Client: What are we starting from, and how does it sit?

Consultant: The target is a YhcH/YjgK/YiaL family protein from Vagococcus salmoninarum: MIIDDITNYQRYQELDDLARALEIMYDIYQSKNFPTDNQELSARSKINSVSFMSRLPGEDEQFENHRQWLDIHFIFNGSEEILVGSASQMEVQQAYDQSQDIEFLRGTETVKVTLEAGQFLICYPGEAHCVGVSGNPEQAVPISKLVGKIKMTD

The binder is a 65-residue minibinder: SKENRAAAWRIMYAVSSSGDKELQKLVVEIFDDEEKRDEFFEALGFDEEAREYMIETVKVLKEKL

In silico complex, binder last:
Amino acid sequence: MIIDDITNYQRYQELDDLARALEIMYDIYQSKNFPTDNQELSARSKINSVSFMSRLPGEDEQFENHRQWLDIHFIFNGSEEILVGSASQMEVQQAYDQSQDIEFLRGTETVKVTLEAGQFLICYPGEAHCVGVSGNPEQAVPISKLVGKIKMTD
Amino acid sequence: SKENRAAAWRIMYAVSSSGDKELQKLVVEIFDDEEKRDEFFEALGFDEEAREYMIETVKVLKEKL
């Protein structure tokens, strides 16, 4: 799990697809123009544009986990709390779907991450996460975020 | 109820994150028609809190289409 400001994107050069995705997110953030369309960068990397209303904390939390793809959660506008924990320490609620690379779990997070605009979180395969919680504990807020998907397996 | 809000959240996040513009436009169209929207809510048995959440989320989705 990595948490950083998008302005530090040049730190993450070990994977070419990851480096490219973060640079694109940086350029989008600097432009101040949130894209409406998803971007298929390659067969192994994409950036989805996601806009939604956050939900309030303290509701029944469902975790998701990926086994083949890394997630980048970059906040363009709004504030989002993301709950993160180890999938190996959670109880499977819905079995792994290989076609969507997803499973759903119930459990307790190890950390709560509050992301503000200009910040990102990377979740590696095995890092179960629960998204969409309001960074404002009193009200739901509109969120615009870029969700990067980077394939980690051959 | 918490259950209704959780279900509403899961539906709207799946729609919003799908990348399927035709699905997103269809959802906005349904919610622009109050009769269709109310039929949708009745079919799911959503309470007022879940209905309000979905209405606000569809407004955010509509502004981005």
């Amino acid at each position: 799990m990595i948490i950083d400001d998008i302005t530090n994107y040049q730190r993450y050069q070990e994977l070419d697809d990851l480096a490219r995705a973060l640079e694109i997110m940086y350029d989008i953030y600097q432009s101040k123009n949130f894209p409406t369309d998803n971007q298929e960068l390659s067969a192994r990397s994409k950036i989805n544009s996601v806009s939604f209303m956050s939900r309030l904390p303290g509701e029944d939390e469902q975790f998701e986990n990926h086994r083949q793809w890394l997630d980048i959660h970059f906040i363009f506008n709004g504030s989002e709390e993301i709950l993160v924990g180890s999938a190996s320490q959670m109880e499977v609620q819905q079995a792994y779907d290989q076609s969507q690379d997803i499973e759903f779990l119930r459990g307790t997070e190890t950390v709560k991450v509050t992301l503000e605009a200009g910040q990102f979180l990377i979740c590696y395969p095995g890092e179960a996460h629960c998204v969409g919680v309001s960074g404002n504990p009193e009200q739901a807020v509109p969120i615009s975020k870029l969700v990067g998907k980077i394939k980690m397996t051959d | 109820s918490k259950e209704n809000r959780a279900a509403a959240w899961r539906i709207m996040y799946a729609v919003s994150s799908s990348g399927d513009k035709e699905l997103q436009k269809l959802v906005v169209e349904i919610f622009d028609d109050e009769e269709k929207r109310d039929e949708f809510f009745e079919a799911l048995g959503f309470d007022e809190e879940a209905r309000e959440y979905m209405i606000e989320t569809v407004k955010v989705l509509k502004e981005k289409l």

Its first and fourth helices lie against the target strand that includes Val50 to Met53, and against nearby loops. Every structure and outcome here is computed, and none is measured.

Client: What about Ser16 to Asp, in the binder's first helix?

Consultant: Ser16 hydrogen-bonds to the backbone of target Ser51. The swap is predicted to diminish binding. Asp keeps that bond and adds contact with target Val50 and Ser51, but burying a charge there may be costly.

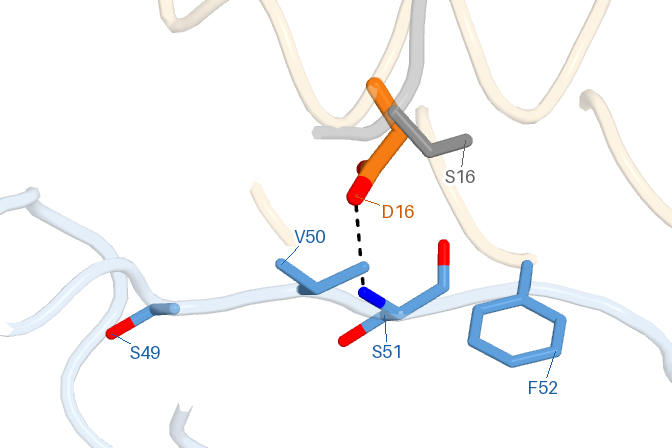
Ser16 to Asp near target Val50 and Ser51, with the old side chain gray, the new one orange and target residues blue. Each close-up shows one of several predicted models, with close polar atoms joined by dashes; some don't hold up in repeat predictions, and the text doesn't count them.

Client: And Ala6 to Thr, in the same helix?

Consultant: Ala6 only grazes target Glu59 and Asp60. The design ranks about level with the start, which remains the incumbent. Thr still brushes Glu59, and binder Arg10 gains a hydrogen bond to target Gln62, but the position seems peripheral.

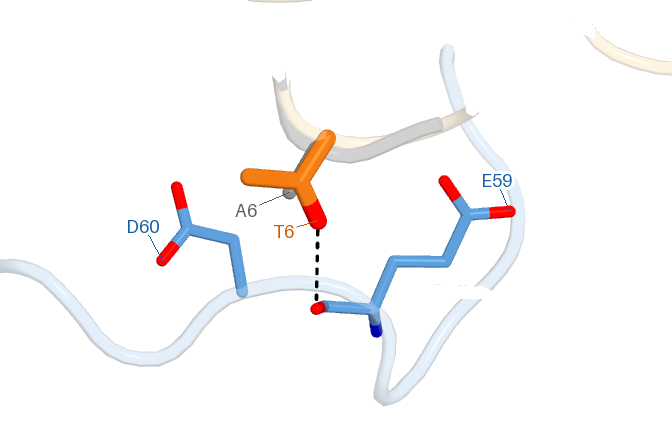
Ala6 to Thr beside target Glu59 and Asp60.

Client: What does Trp9 to Phe do?

Consultant: Trp9, also in the first helix, nestles among target Phe52, Arg55, Val131 and Gly132. This swap is expected to enhance affinity and is carried forward. Phe touches the same four residues, so perhaps the smaller ring simply fits more comfortably.

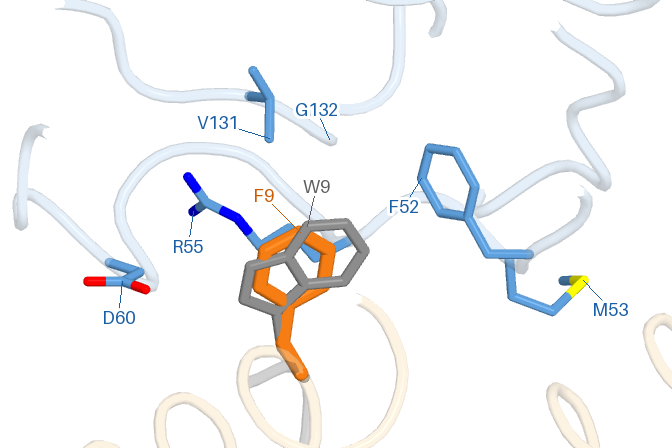
Trp9 to Phe among target Phe52, Arg55, Val131 and Gly132.

Client: How about Thr57 to Asn, in the fourth helix?

Consultant: Thr57 rests against target Phe52 and Met53. The design ranks far higher and becomes the incumbent. Asn stays against Met53 and hydrogen-bonds to its backbone, probably satisfying an exposed polar group on the strand.

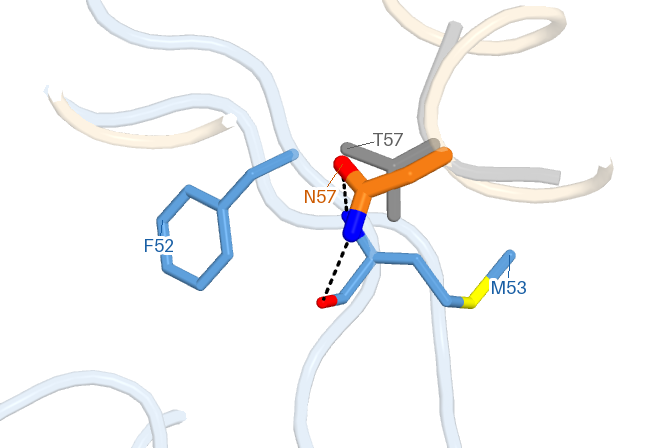
Thr57 to Asn beside target Phe52 and Met53.

Client: One turn along, Val60 to Glu?

Consultant: Val60 covers target Ser51, Phe52 and Met53. Predicted binding diminishes. Glu contacts Met53 and target Pro142 but leaves Ser51 and Phe52, and its charge likely suits this largely nonpolar patch poorly.

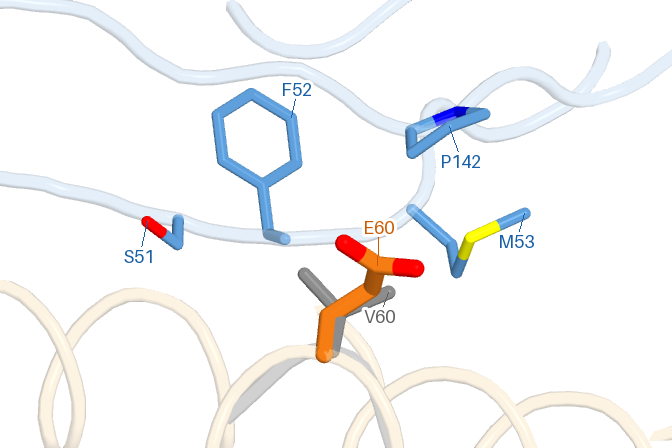
Val60 to Glu near target Ser51, Phe52, Met53 and Pro142.

Client: Suppose we take Asn57 to Val?

Consultant: Asn57 touches target Met53 and bonds to its backbone. The swap is expected to reduce affinity sharply. Val keeps the contact, but its side chain cannot hydrogen-bond, which suggests that the bond is what makes Asn valuable.

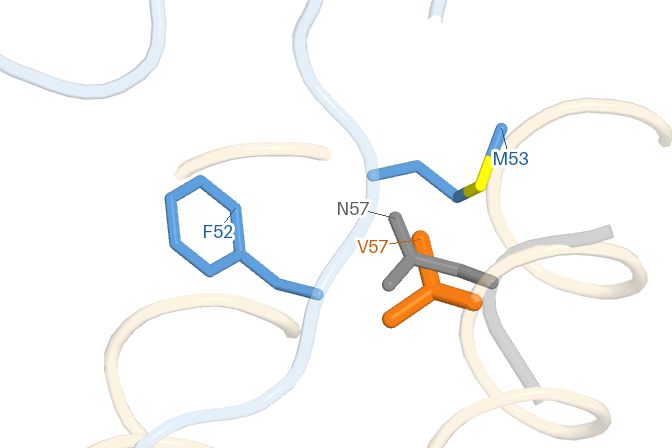
Asn57 to Val beside target Phe52 and Met53.

Client: Back in the first helix, Ser17 to Leu?

Consultant: Ser17 touches target Val50, and its backbone bonds to target Asn38. The ranking is essentially unchanged, so Ser stays. Leu keeps both interactions and reaches target Asn48 and Val147, yet the extra contact brings no evident benefit.

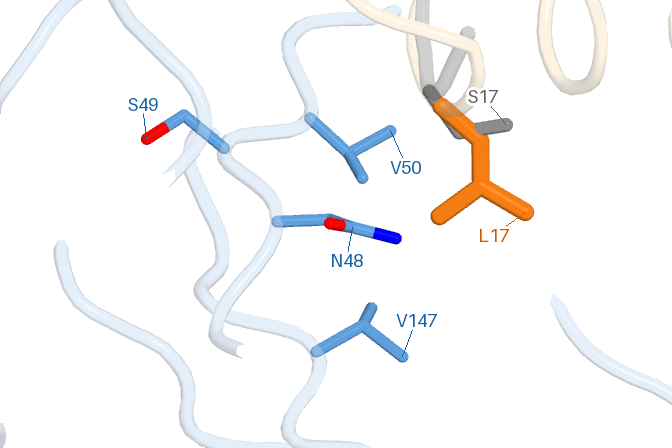
Ser17 to Leu near target Asn48, Val50 and Val147.

Client: What happens with Phe9 to Tyr?

Consultant: Phe9 sits among target Phe52, Arg55, Val131 and Gly132. Against the incumbent, this ranks lower. Tyr trades packing on Val131 for a hydrogen bond to its backbone, while binder Tyr13 loses its bond to target Lys145. Accommodating the hydroxyl may disturb the neighboring ring.

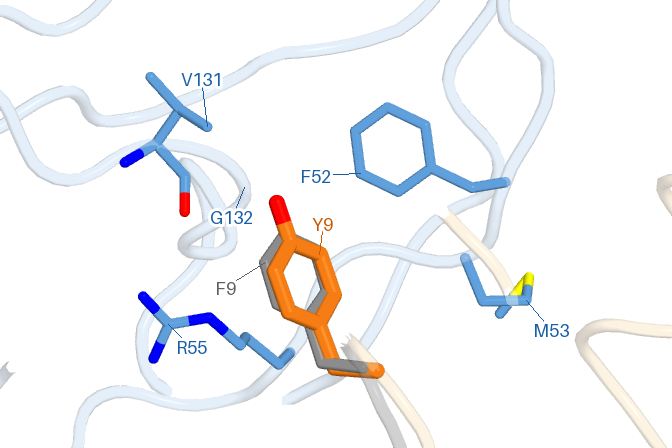
Phe9 to Tyr among target Phe52, Arg55, Val131 and Gly132.

Client: And Gly19 to Lys, in the loop after that helix?

Consultant: Gly19 makes only glancing contact with target Asn38. The swap is predicted to diminish binding. Lys merely skims target Asn38 and Glu40, and binder Ser17 slips off target Val50. The loop may need glycine's backbone freedom.

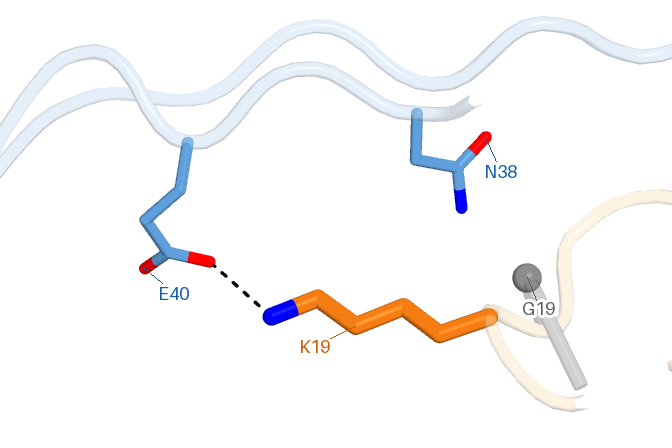
Gly19 to Lys near target Asn38 and Glu40.

Client: How does Tyr13 to Lys fare?

Consultant: Tyr13, in the first helix, lies against target Val50, Phe52 and Val131 and hydrogen-bonds to target Lys145. Expected affinity is greatly reduced. Lys keeps Val131 and forms a salt bridge with target Glu64, which apparently cannot replace the ring's broad packing and the hydroxyl's bond.

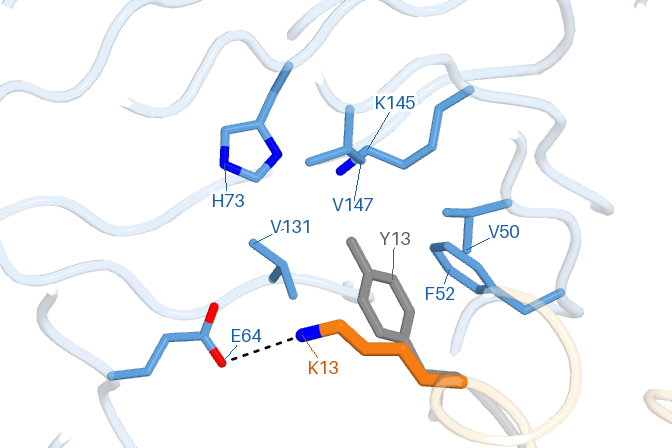
Tyr13 to Lys among target Val50, Phe52, Glu64, Val131 and Lys145.

Client: What of Tyr53 to Trp, in the fourth helix?

Consultant: Binder Tyr53 leans on target Met53 and hydrogen-bonds to its backbone. This design ranks far lower. Trp still touches Met53 but bonds to the backbone of target Ser54 instead, so the exact bonding partner probably matters.

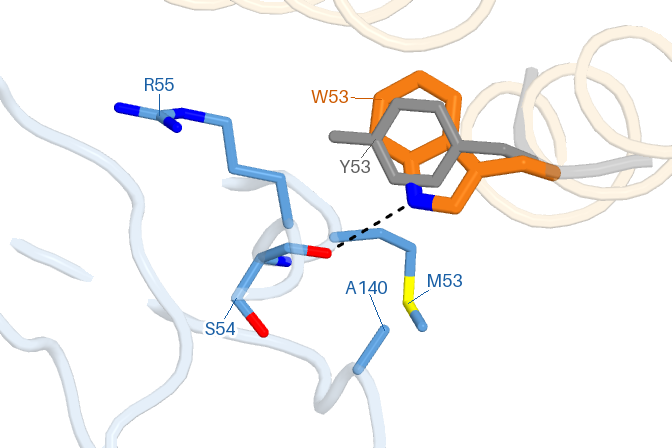
Tyr53 to Trp beside target Met53 and Ser54.

Client: In the second helix, Lys21 to Leu?

Consultant: Lys21 bonds to the backbone of target Thr36 and forms a salt bridge with target Asp37. The swap is predicted to boost binding, giving a new incumbent. Leu simply rests on Asp37, while the backbones of binder Ser17 and Gly19 gain bonds to target Asn48 and Asn38, respectively. Binder Tyr13 also shifts its packing from target Val50 to Lys145. A better seating of this region may outweigh the lost, probably solvent-exposed, salt bridge.

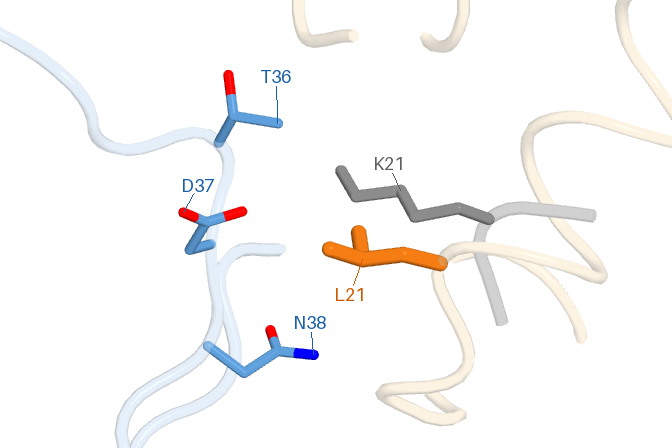
Lys21 to Leu beside target Thr36, Asp37 and Asn38.

Client: And Lys2 to Asn, at the start of the first helix?

Consultant: In the incumbent, Lys2 scarcely reaches target Glu59. Expected affinity stays about the same, and Lys is retained. Asn only brushes target Gly58 and Glu59, so this end seems to contribute little.

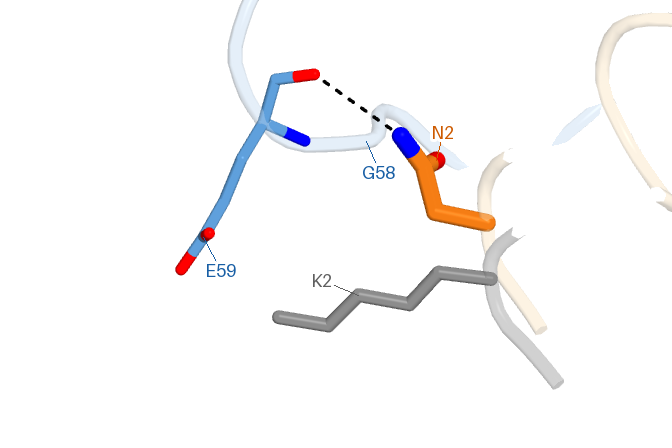
Lys2 to Asn near target Gly58 and Glu59.

Client: At the end of the fourth helix, Lys64 to Leu?

Consultant: Binder Lys64 lies along target Phe34, Ser49 and Ser51. Its side chain bonds to the Ser49 backbone, and its own backbone bonds to target Thr36. The design ranks lower. Leu touches all four residues but makes neither bond, so packing alone appears insufficient.

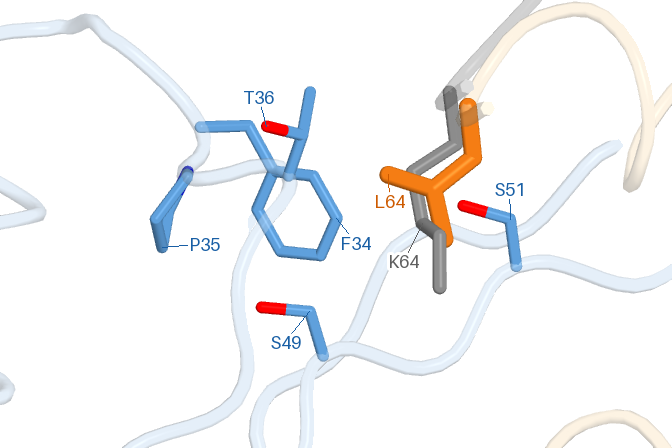
Lys64 to Leu among target Phe34, Thr36, Ser49 and Ser51.

Client: What about Ser17 to Met?

Consultant: Ser17 now touches target Val50 and bonds through its backbone to target Asn48. Predicted binding holds steady, so the incumbent stands. Met contacts target Asn48, Val50 and Val147, and its backbone bond moves to target Asn38. As with Leu, there seems to be room for bulk but no reward.

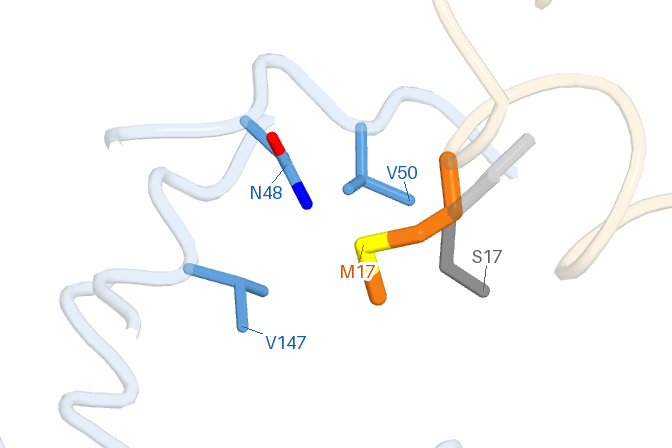
Ser17 to Met near target Asn48, Val50 and Val147.

Client: And Gly19 to Leu?

Consultant: The backbone of Gly19 now hydrogen-bonds to target Asn38. This swap is expected to reduce affinity. Leu presses against Asn38 without that bond, and binder Ser17 loses its bond to target Asn48. Both charged and nonpolar replacements fall short, hinting that the loop's shape depends on glycine.

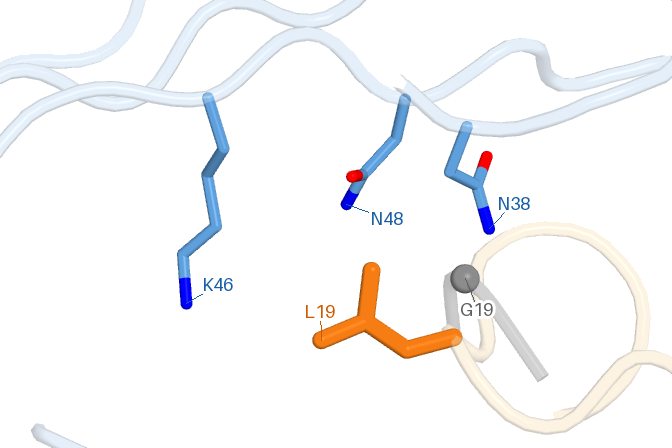
Gly19 to Leu near target Asn38 and Asn48.

Client: How about Lys64 to Arg?

Consultant: Lys64 has its contacts with target Phe34 and Ser51 and its bonds to target Thr36 and Ser49. A large drop in binding is predicted. Arg packs similarly, but replaces those bonds with one to the Thr36 backbone. Positive charge alone is apparently not enough.

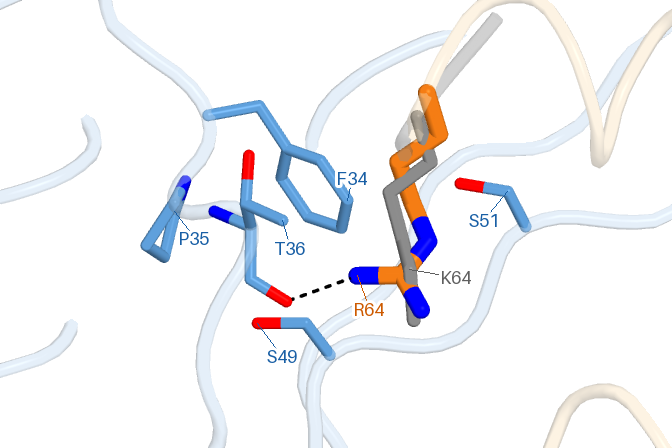
Lys64 to Arg among target Phe34, Thr36, Ser49 and Ser51.

Client: And Lys64 to Asp?

Consultant: The same lysine is at stake, stretching past target Phe34 and Ser51 to the Ser49 backbone. The design ranks far below the incumbent. Asp keeps the backbone bond to target Thr36 and bonds to target Ser51 and Ser144, but loses Ser49. All three replacements give up the Ser49 bond, making it a likely reason lysine is preferred.

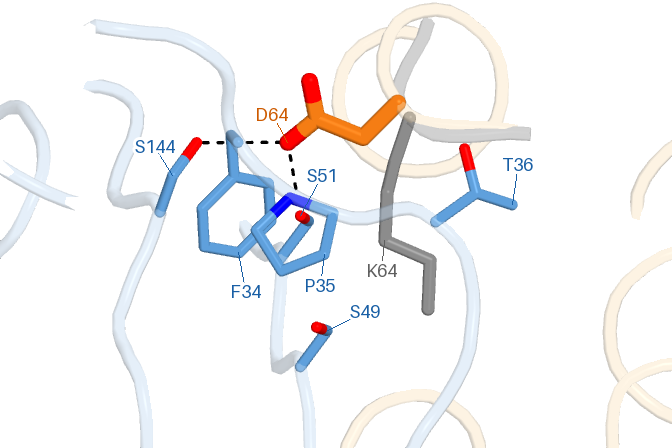
Lys64 to Asp among target Phe34, Thr36, Ser49, Ser51 and Ser144.

Client: What does Val60 to Ile do?

Consultant: Val60 currently sits against target Ser51, Phe52 and Pro142. The swap is expected to reduce affinity substantially. Ile exchanges Pro142 for target Met53, and binder Tyr13, Leu21 and Asn57 each lose a packing contact. Like Glu, it is larger than Val, so crowding is plausible, though the contacts do not fully explain so large a drop.

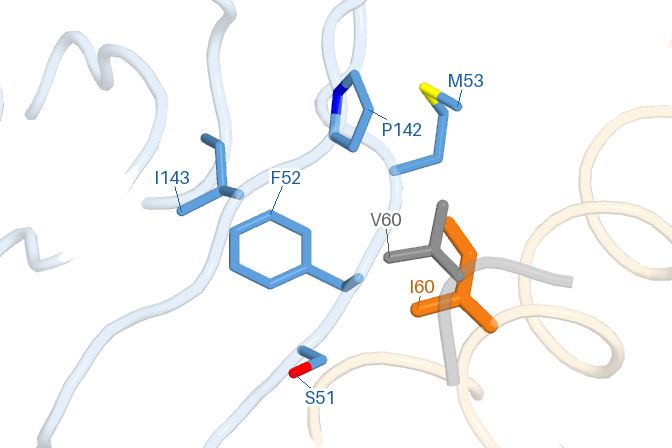
Val60 to Ile near target Ser51, Phe52, Met53 and Pro142.

Client: Which design comes out on top?

Consultant: The one carrying Trp9 to Phe, Thr57 to Asn and Lys21 to Leu. It ranks far higher than the start, with a confidently predicted interface. Its sequence is: SKENRAAAFRIMYAVSSSGDLELQKLVVEIFDDEEKRDEFFEALGFDEEAREYMIENVKVLKEKL

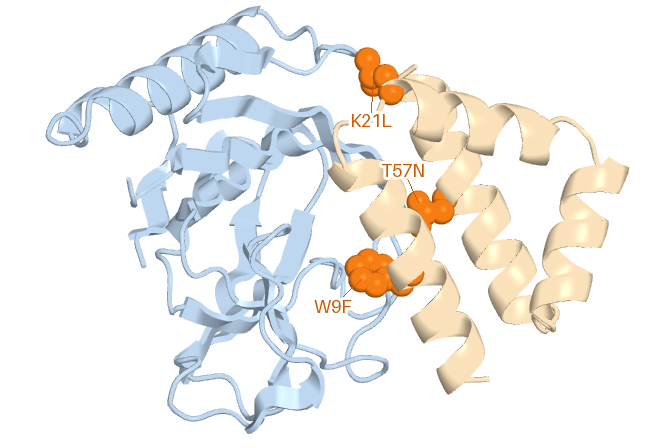
The whole final complex, with the target pale blue, the binder pale orange and side chains that differ from the start as orange spheres.

Client: So what does this target want from a binder?

Consultant: The predictions favor aromatic packing around target Phe52 and Val131, from a compact Phe at binder position 9 and a Tyr at 13 that also bonds to target Lys145. They favor hydrogen bonds to the target strand's backbone: Tyr53 and Asn57 to Met53, Lys64 to Ser49, and a small, neutral Ser16 to Ser51. Binder position 60 does best with Val, 19 with Gly, and 21 with Leu rather than Lys, while 2, 6 and 17 tolerate the swaps tried.

They disfavor charge at binder positions 13, 16 and 60, extra bulk at 9, 19 and 60, and swaps at 53, 57 or 64 that give up those bonds to the target backbone, even when new contacts appear in return.